# Designing a nanobody against a regulator of ribonuclease activity B domain

The target is a regulator of ribonuclease activity B domain-containing protein from Xanthomonadales.

Target sequence: MDENGEVLWRLAAHGDDLSIARDIDFSLDFDNEQAALECGVFLFRNEFKVQLQPPLEDEPGSPWSVQVIAYMVPNHAEITHLEGYLKQVAGHFGGDCTGWGCLQQTGGVPAA

Starting nanobody, numbered sequentially along the chain: DVQLVESGGGSVQAGGSLRLSCAASGKTDSIYLMGWFRQAPGKEREGVAAGRTISGSTYYADSVKGRFTVSLDNAENTVYLQMNSLKPEDTALYYCAADEKFPNGYPYGKTFAYWGQGTQVTVSS

Predicted structure:
């Protein structure tokens, strides 16, 4: 399995129910505010939910980022496809898609 | 600060059985999950089986369900993989892996936190 497959396997091994839709957050990182803003506007116009985040005050060298939030069942094909698209979009504006994540979902049974 | 040492690998004929062991040492009280991955030549690594230390709940790859059993001995900080009805397709380097609980339910990183060196399993027809 690839990197995304291993992330999903790890979630399941920790007790996640991968059939539950949830917010998947993709991080697109940029060197400057203008690039992040232009990328964020482009994605917003293409009907993505986006949040612009400035560099963290207490983390030197942290980037400007665009968080892309997609509500979906976390299946490998759809995550990998969206990740690929976001890497292309971020690259066009001089940035990169650096990863994705989500909260674990156990279907109301606490992970033990 | 956790070390994992596998043992029990070897060669066996198809239909046979092997039992792998993995002992954890170091700061083992942080371990929430222990399990097994495997990598065959020319293929990507895949998850095989895992068990959670507190609940004892297990998770298996579809390809090994019903043939492999993962179990934990918390007193010895050891995870086992009982492999029955072995097939040539099970030939691989088997890695022990261990992981910590997700902080606030959010997984950071791409894979398990701790890895062993691997033990070879070879199944001949």
């Amino acid at each position: 399995m690839d990197e995304n497959g291993e992330v999903l396997w790890r979630l399941a091994a920790h007790g996640d129910d991968l059939s539950i839709a949830r917010d998947i957050d993709f991080s697109l990182d940029f060197d400057n505010e203008q690039a992040a803003l232009e990328c964020g506007v482009f994605l917003f116009r293409n009907e993505f939910k986006v949040q612009l985040q400035p560099p963290l005050e207490d983390e030197p060298g942290s980037p400007w980022s665009v968080q892309v939030i997609a509500y979906m069942v976390p299946n490998h094909a759809e995550i990998t496809h969206l990740e690929g698209y976001l890497k292309q979009v971020a690259g066009h504006f001089g940035g990169d898609c650096t990863g994705w994540g989500c909260l674990q979902q156990t279907g109301g049974v606490p992970a033990a | 600060d956790v070390q994992l040492v596998e043992s029990g690998g070897g060669s066996v004929q198809a239909g046979g059985s092997l039992r792998l062991s993995c002992a954890a040492s170091g700061k083992t009280d942080s371990i929430y999950l222990m399990g097994w991955f495997r990598q065959a030549p020319g293929k990507e690594r895949e998850g095989v089986a895992a068990g959670r230390t507190i609940s004892g709940s297990t998770y298996y790859a579809d390809s090994v369900k019903g043939r492999f059993t993962v179990s934990l001995d918390n007193a010895e900080n050891t995870v086992y993989l009982q492999m029955n009805s072995l097939k040539p397709e099970d030939t691989a380097l088997y890695y022990c892996a261990a992981d910590e609980k997700f902080p606030n339910g959010y997984p950071y990183g791409k894979t398990f936190a701790y890895w062993g060196q691997g033990t070879q399993v070879t199944v001949s027809s």

Every structure and every verdict on binding here is a computed prediction, not a measurement.

## CDR3 and the target's strand edge

The first candidate carries G109Y in the binder's CDR3 loop, where the glycine backbone hydrogen bonds to target R10. The predicted effect is strongly negative. The tyrosine lies against target V7, L11, G101 and C102 and pairs its backbone with that of W100, but binder G105 loses its bond to target Q104, and binder Y106 leaves target G101 and C102. In this version of the loop, the ring seems to gain its contacts at its neighbors' expense.

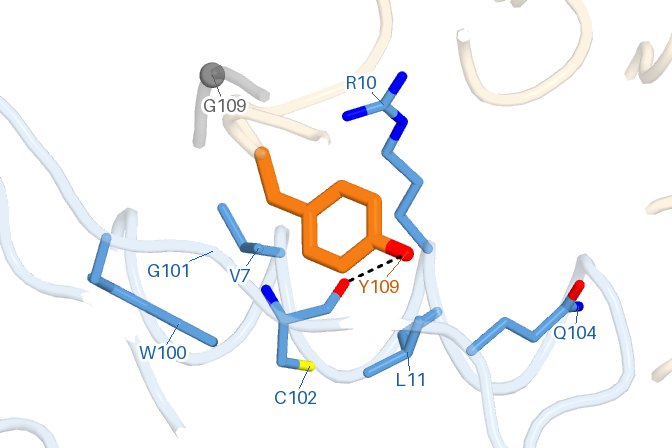
G109Y is shown with the old residue in gray, the new one in orange, and target residues including V7, R10, W100 and C102 in blue. Here and below, any dashes link polar atoms that lie close in one sampled model; the description keeps to bonds found in a majority of the models.

Next comes G105R, again made on the starting design, at the glycine that pairs backbone to backbone with target Q104. It is predicted to diminish binding sharply. That hydrogen bond disappears, and the arginine only grazes target C102. Glycine can adopt backbone angles that other residues find costly, and the loop may need that freedom here.

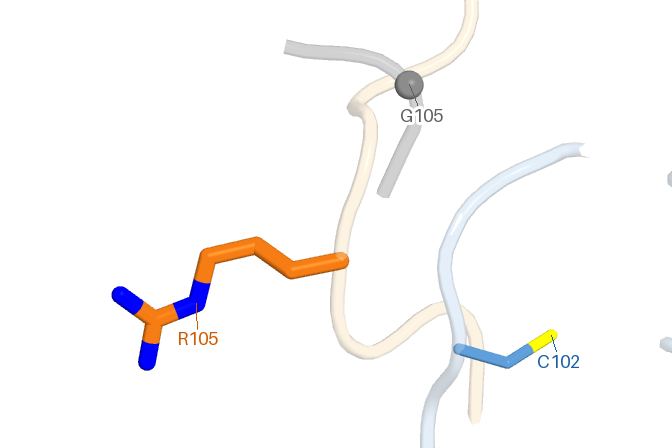
G105R is shown with target C102.

The third candidate combines L33N, E100P and P107I. Binder L33 rests on target A13 and H14, while E100 only brushes target H14 and P107 sits loosely by target R10, L11 and C102. The combination is predicted to be very damaging. Binder N33 keeps only target H14, and P100 has no stable partner. Binder I107 does pack against target V7 and L11 and forms a backbone bond with C102, so a local gain may be outweighed elsewhere, but the three effects cannot be separated.

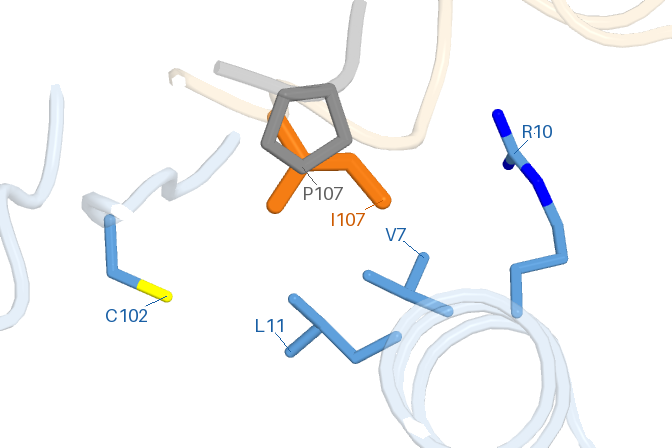
P107I is shown with target V7, R10, L11 and C102.

Y106G removes a binder ring that hydrogen bonds to target D25 and lies along G101, C102 and L103. Predicted binding diminishes greatly. The glycine makes only glancing contact with target C102, L103 and Q104, and the bond to D25 is gone. Tyrosine probably suits this site because it offers both a broad packing surface and a hydroxyl for the nearby acid.

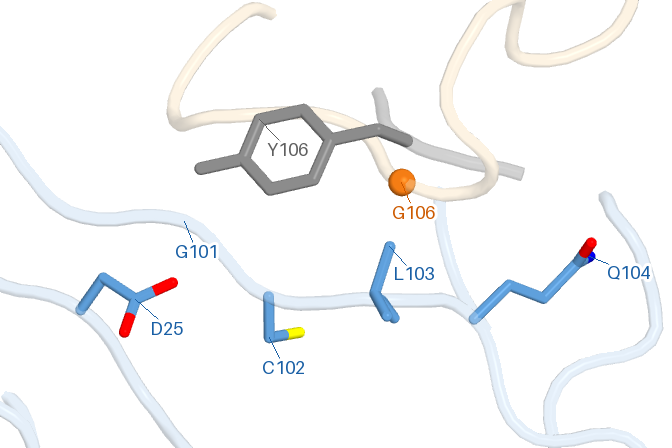
Y106G is shown with target D25 and the stretch from G101 to Q104.

## The loops around the target's helix

The starting design is still the current lead when L33R, R52K and F102L are made together. All three original residues touch target H14; binder L33 also meets target A13, and binder F102 meets target R10, L11 and Q104. The predicted effect is strongly negative. The model finds no reliable placement for this binder, so its contacts cannot be read. Changing so much of the surface around target H14 is a plausible cause, though no single substitution can be blamed.

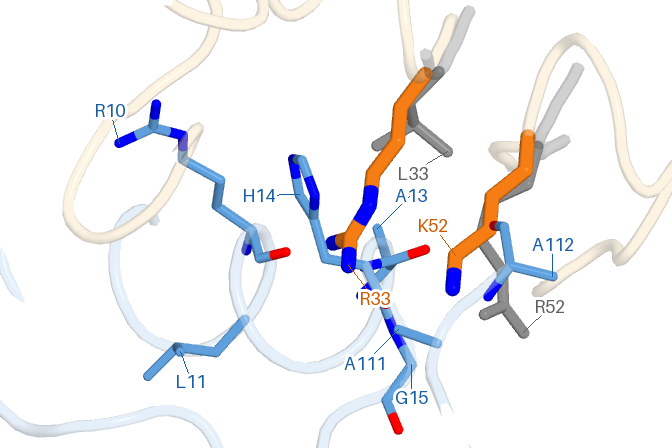
R52K and L33R are overlaid on the earlier pose, with target residues including R10, A13 and H14.

G105L puts a leucine at the binder position whose backbone bonds to target Q104. This is predicted to be highly damaging. The leucine merely skims target C102 and L103, and the bond to Q104 is lost, as are those from the backbones of binder Y108 and T111 to target R10. Since a charged and a hydrophobic side chain fare alike, the likely requirement is glycine's small size or flexibility.

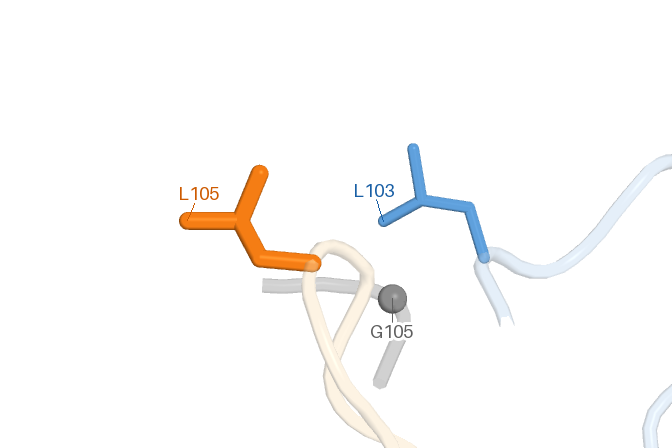
G105L is shown with target L103.

The next candidate joins R52S, N104K and T111R. Binder R52 leans on target H14, N104 lightly touches target L103, and T111 hydrogen bonds to target E6 and, through its backbone, to R10. Together they are predicted to diminish binding severely, and no dependable complex emerges. An arginine near target E6 looks attractive by charge, but it may be too long for the threonine's place. The other two substitutions could equally be responsible.

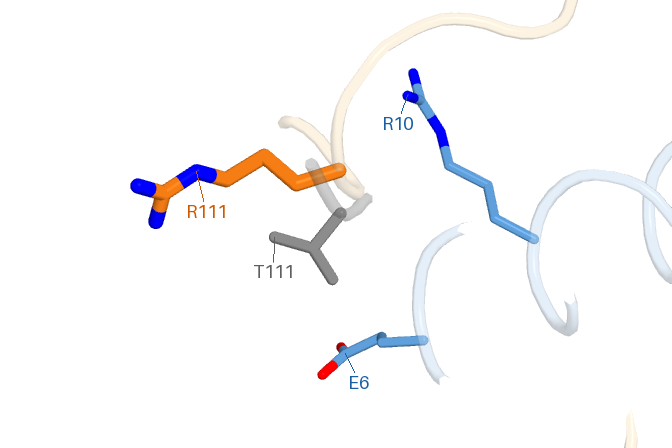
T111R is overlaid on the earlier pose, with target E6 and R10.

L33Y changes only the CDR1 leucine that sits against target A13 and H14. Its predicted effect is large and negative, and the binder's position becomes uncertain. There are no contacts to explain this, but one reasonable inference is that the space against the helix cannot hold an aromatic ring.

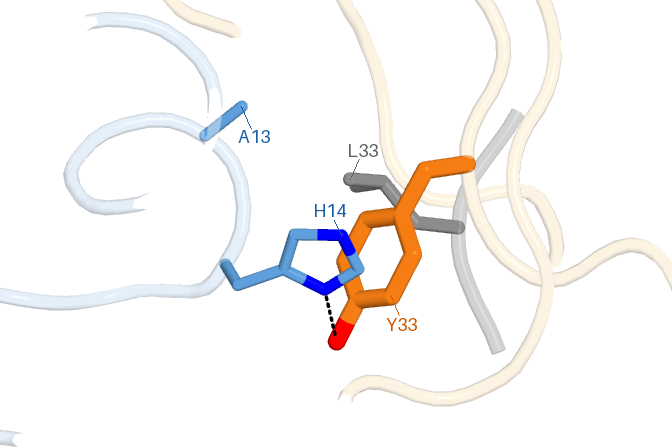
L33Y is shown with target A13 and H14.

E100D shortens a binder side chain that hardly reaches target H14, while keeping its charge. It is predicted to be very damaging, and the model settles on no trustworthy arrangement. The original contacts do not explain the result. The glutamate might help shape CDR3, and even a conservative substitution at the margin deserves checking.

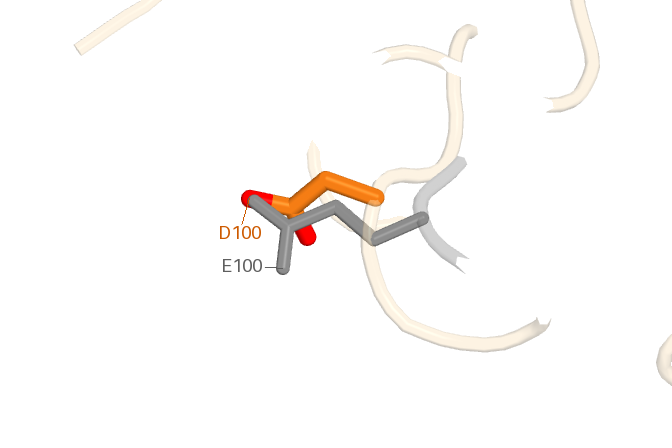
E100D is overlaid on the earlier pose, with no target residue near enough to draw.

## Contacts across helix and strand

Y59M, P107A and G109Y arrive in one candidate. Binder Y59 covers target W9, A12 and A13, P107 lies loosely near target R10, L11 and C102, and the backbone of G109 bonds to target R10. The set is predicted to boost binding, and it becomes the current lead, with all three substitutions carried forward.

Binder M59 keeps the same partners. A107 packs against target L11 and forms a backbone bond with C102. Y109 pairs its backbone with target W100, hydrogen bonds to target E3 and contacts V7 and G99, while binder K110 gives up its salt bridge to that same glutamate. G109Y alone is predicted to be very damaging, so context matters. Replacing proline frees a backbone NH, and both isoleucine and alanine at 107 bond to target C102. That may help the loop seat the tyrosine along the strand, although no candidate isolates the cause.

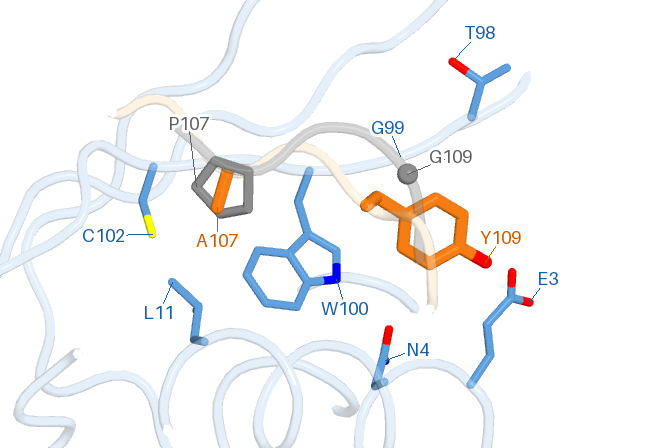
G109Y and P107A are shown with target residues including E3, L11, W100 and C102.

On this new lead, D99N neutralizes the binder aspartate that forms a salt bridge with target R10 and a hydrogen bond with H14. The predicted effect is strongly negative, with no reliable bound position. Asparagine is nearly the same size as aspartate, which points to the negative charge as the property that matters.

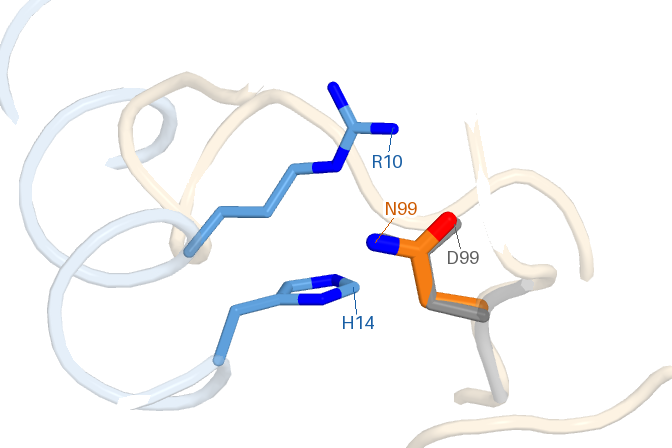
D99N is overlaid on the earlier pose, with target R10 and H14.

Another candidate groups L33G, D99N and F102Y. In the current lead these binder positions all touch target H14, with L33 also on target A13, D99 on target R10, and F102 on target R10, L11 and Q104. Binding is predicted to diminish steeply, and the complex cannot be modelled with confidence. D99N could account for this by itself, so the result says little about its companions.

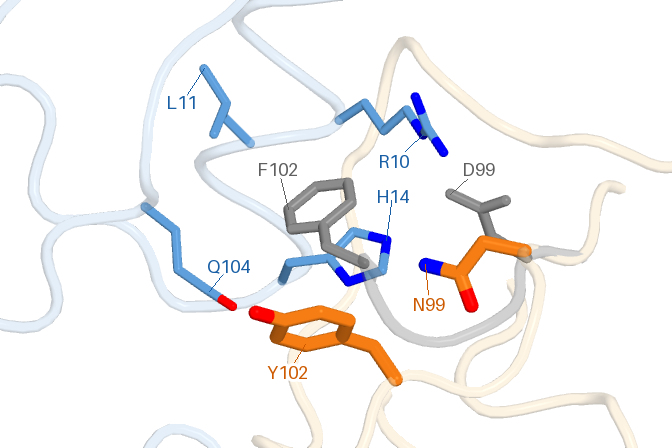
F102Y and D99N are overlaid on the earlier pose, with target R10, L11, H14 and Q104.

## Side chains near target W100 and H14

Y108K replaces a binder tyrosine whose ring rests on target W100 and whose backbone bonds to target R10. It is predicted to be tolerated, with little change, and the current lead stays. Lysine keeps the backbone bond but not the packing, and binder Y106 loses a hydrogen bond to target G101. The ring at 108 appears dispensable.

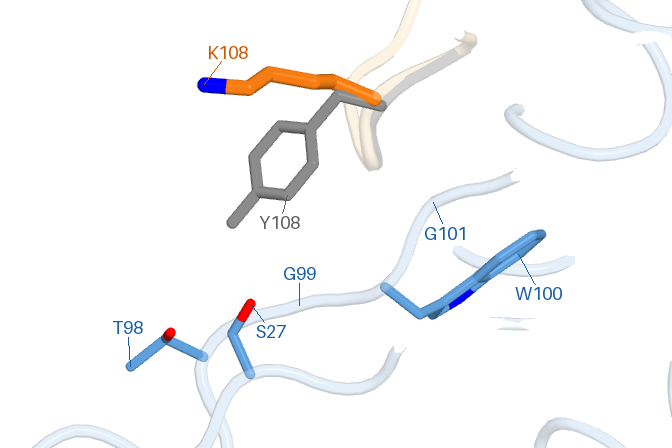
Y108K is shown with target S27 and the stretch from T98 to G101.

F102Y, now alone, adds a hydroxyl to the binder ring lodged among target R10, L11, H14 and Q104. The predicted effect is about neutral, and the substitution is not kept. Tyrosine touches the same residues, while a few contacts elsewhere come and go. The shared aromatic ring probably does the work.

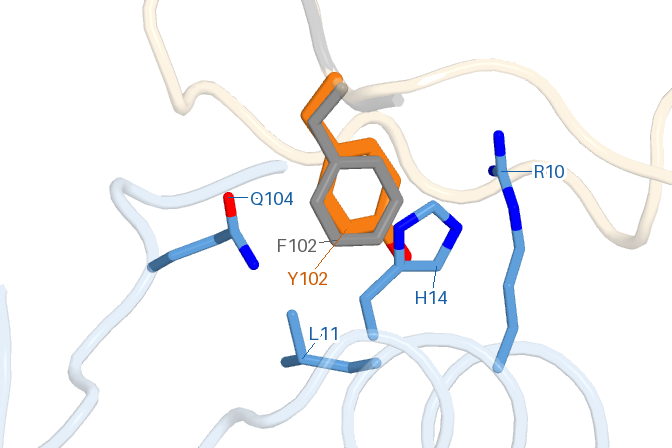
F102Y is shown with target R10, L11, H14 and Q104.

Y32F takes the hydroxyl off a CDR1 residue that touches target H14 and hydrogen bonds to the backbone of target A111. Predicted binding is essentially unchanged, so the current lead keeps its tyrosine. Phenylalanine still meets target H14 and packs against A111 and A112. A bond to the very end of the target chain may be worth little, or the new packing may offset its loss.

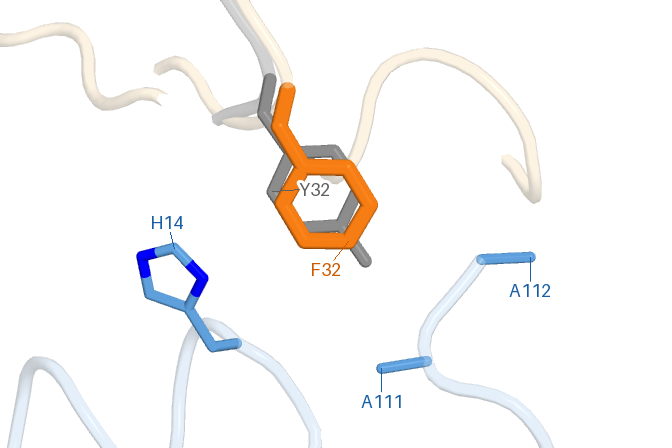
Y32F is shown with target H14, A111 and A112.

L33V trims the binder leucine lying on target A13 and H14. This is predicted to be advantageous, and the candidate becomes the current lead. Valine holds both contacts, and binder A61 now reaches target W9, while binder R52 and S55 lose their bonds to target A112. A compact hydrophobic residue may let the helix settle more comfortably, which would also fit the large predicted loss with tyrosine.

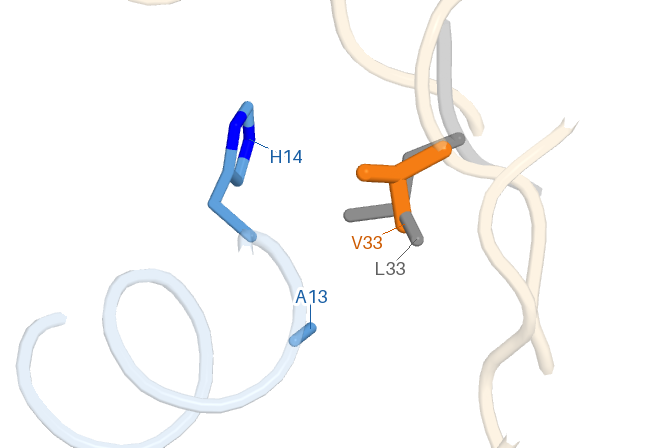
L33V is shown with target A13 and H14.

Y108E places an acid at a binder position that, in the current lead, meets the target only through a backbone bond to R10. The predicted effect is positive, and the substitution is kept. Glutamate preserves that bond and adds no new contact, so the contacts do not explain the gain. Because lysine makes little predicted difference here, simply losing the ring seems insufficient; longer-range electrostatics or an effect on loop shape is possible.

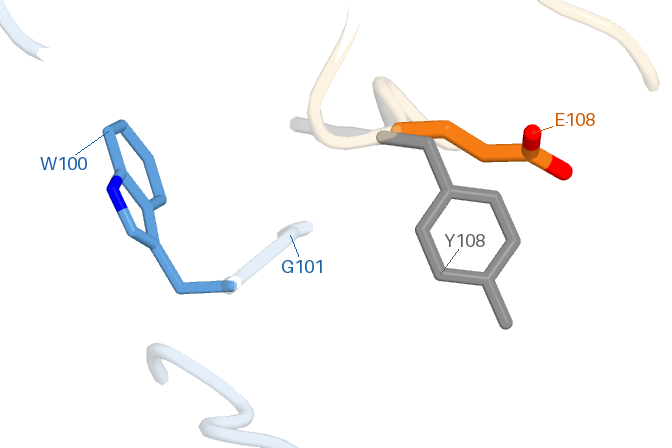
Y108E is shown with target W100 and G101.

## The interface as a whole

The best design carries L33V, Y59M, P107A, Y108E and G109Y. Its interface is modelled with confidence, and it is predicted to bind far better than the starting nanobody.

Final sequence: DVQLVESGGGSVQAGGSLRLSCAASGKTDSIYVMGWFRQAPGKEREGVAAGRTISGSTMYADSVKGRFTVSLDNAENTVYLQMNSLKPEDTALYYCAADEKFPNGYAEYKTFAYWGQGTQVTVSS

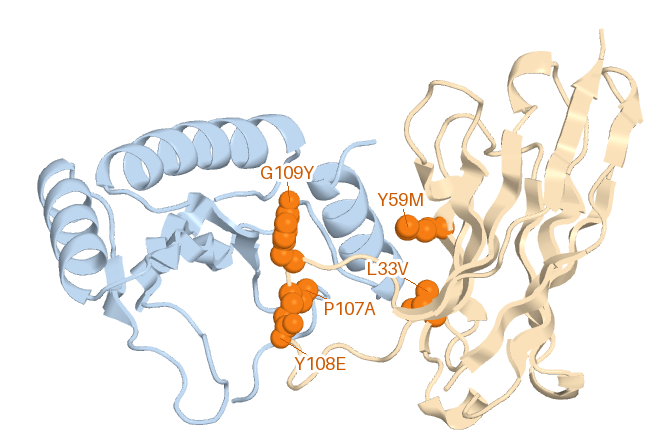
The final complex is shown with the target in pale blue, the binder in pale orange, and the side chains that differ from the start as orange spheres.

The predictions favor a binder that grips the target's N-terminal helix while running CDR3 along the target backbone from W100 to Q104. Against the helix, they favor a negatively charged aspartate at binder position 99 for target R10 and H14, and a compact hydrophobic residue such as valine at binder position 33. Phenylalanine or tyrosine serves at binder positions 32 and 102, and either methionine or tyrosine at 59 covers target W9.

Along the strand, the favored binder has glycine at 105, tyrosine at 106, and alanine at 107 together with tyrosine at 109, a pairing seen only alongside M59. Binder position 108 accepts varied side chains, with glutamate the best of those tried.

The binder changes the predictions discourage are neutralizing D99, putting a bulky ring at 33, giving 105 a large side chain, stripping the ring from 106, shortening E100, and introducing Y109 into an otherwise unchanged loop.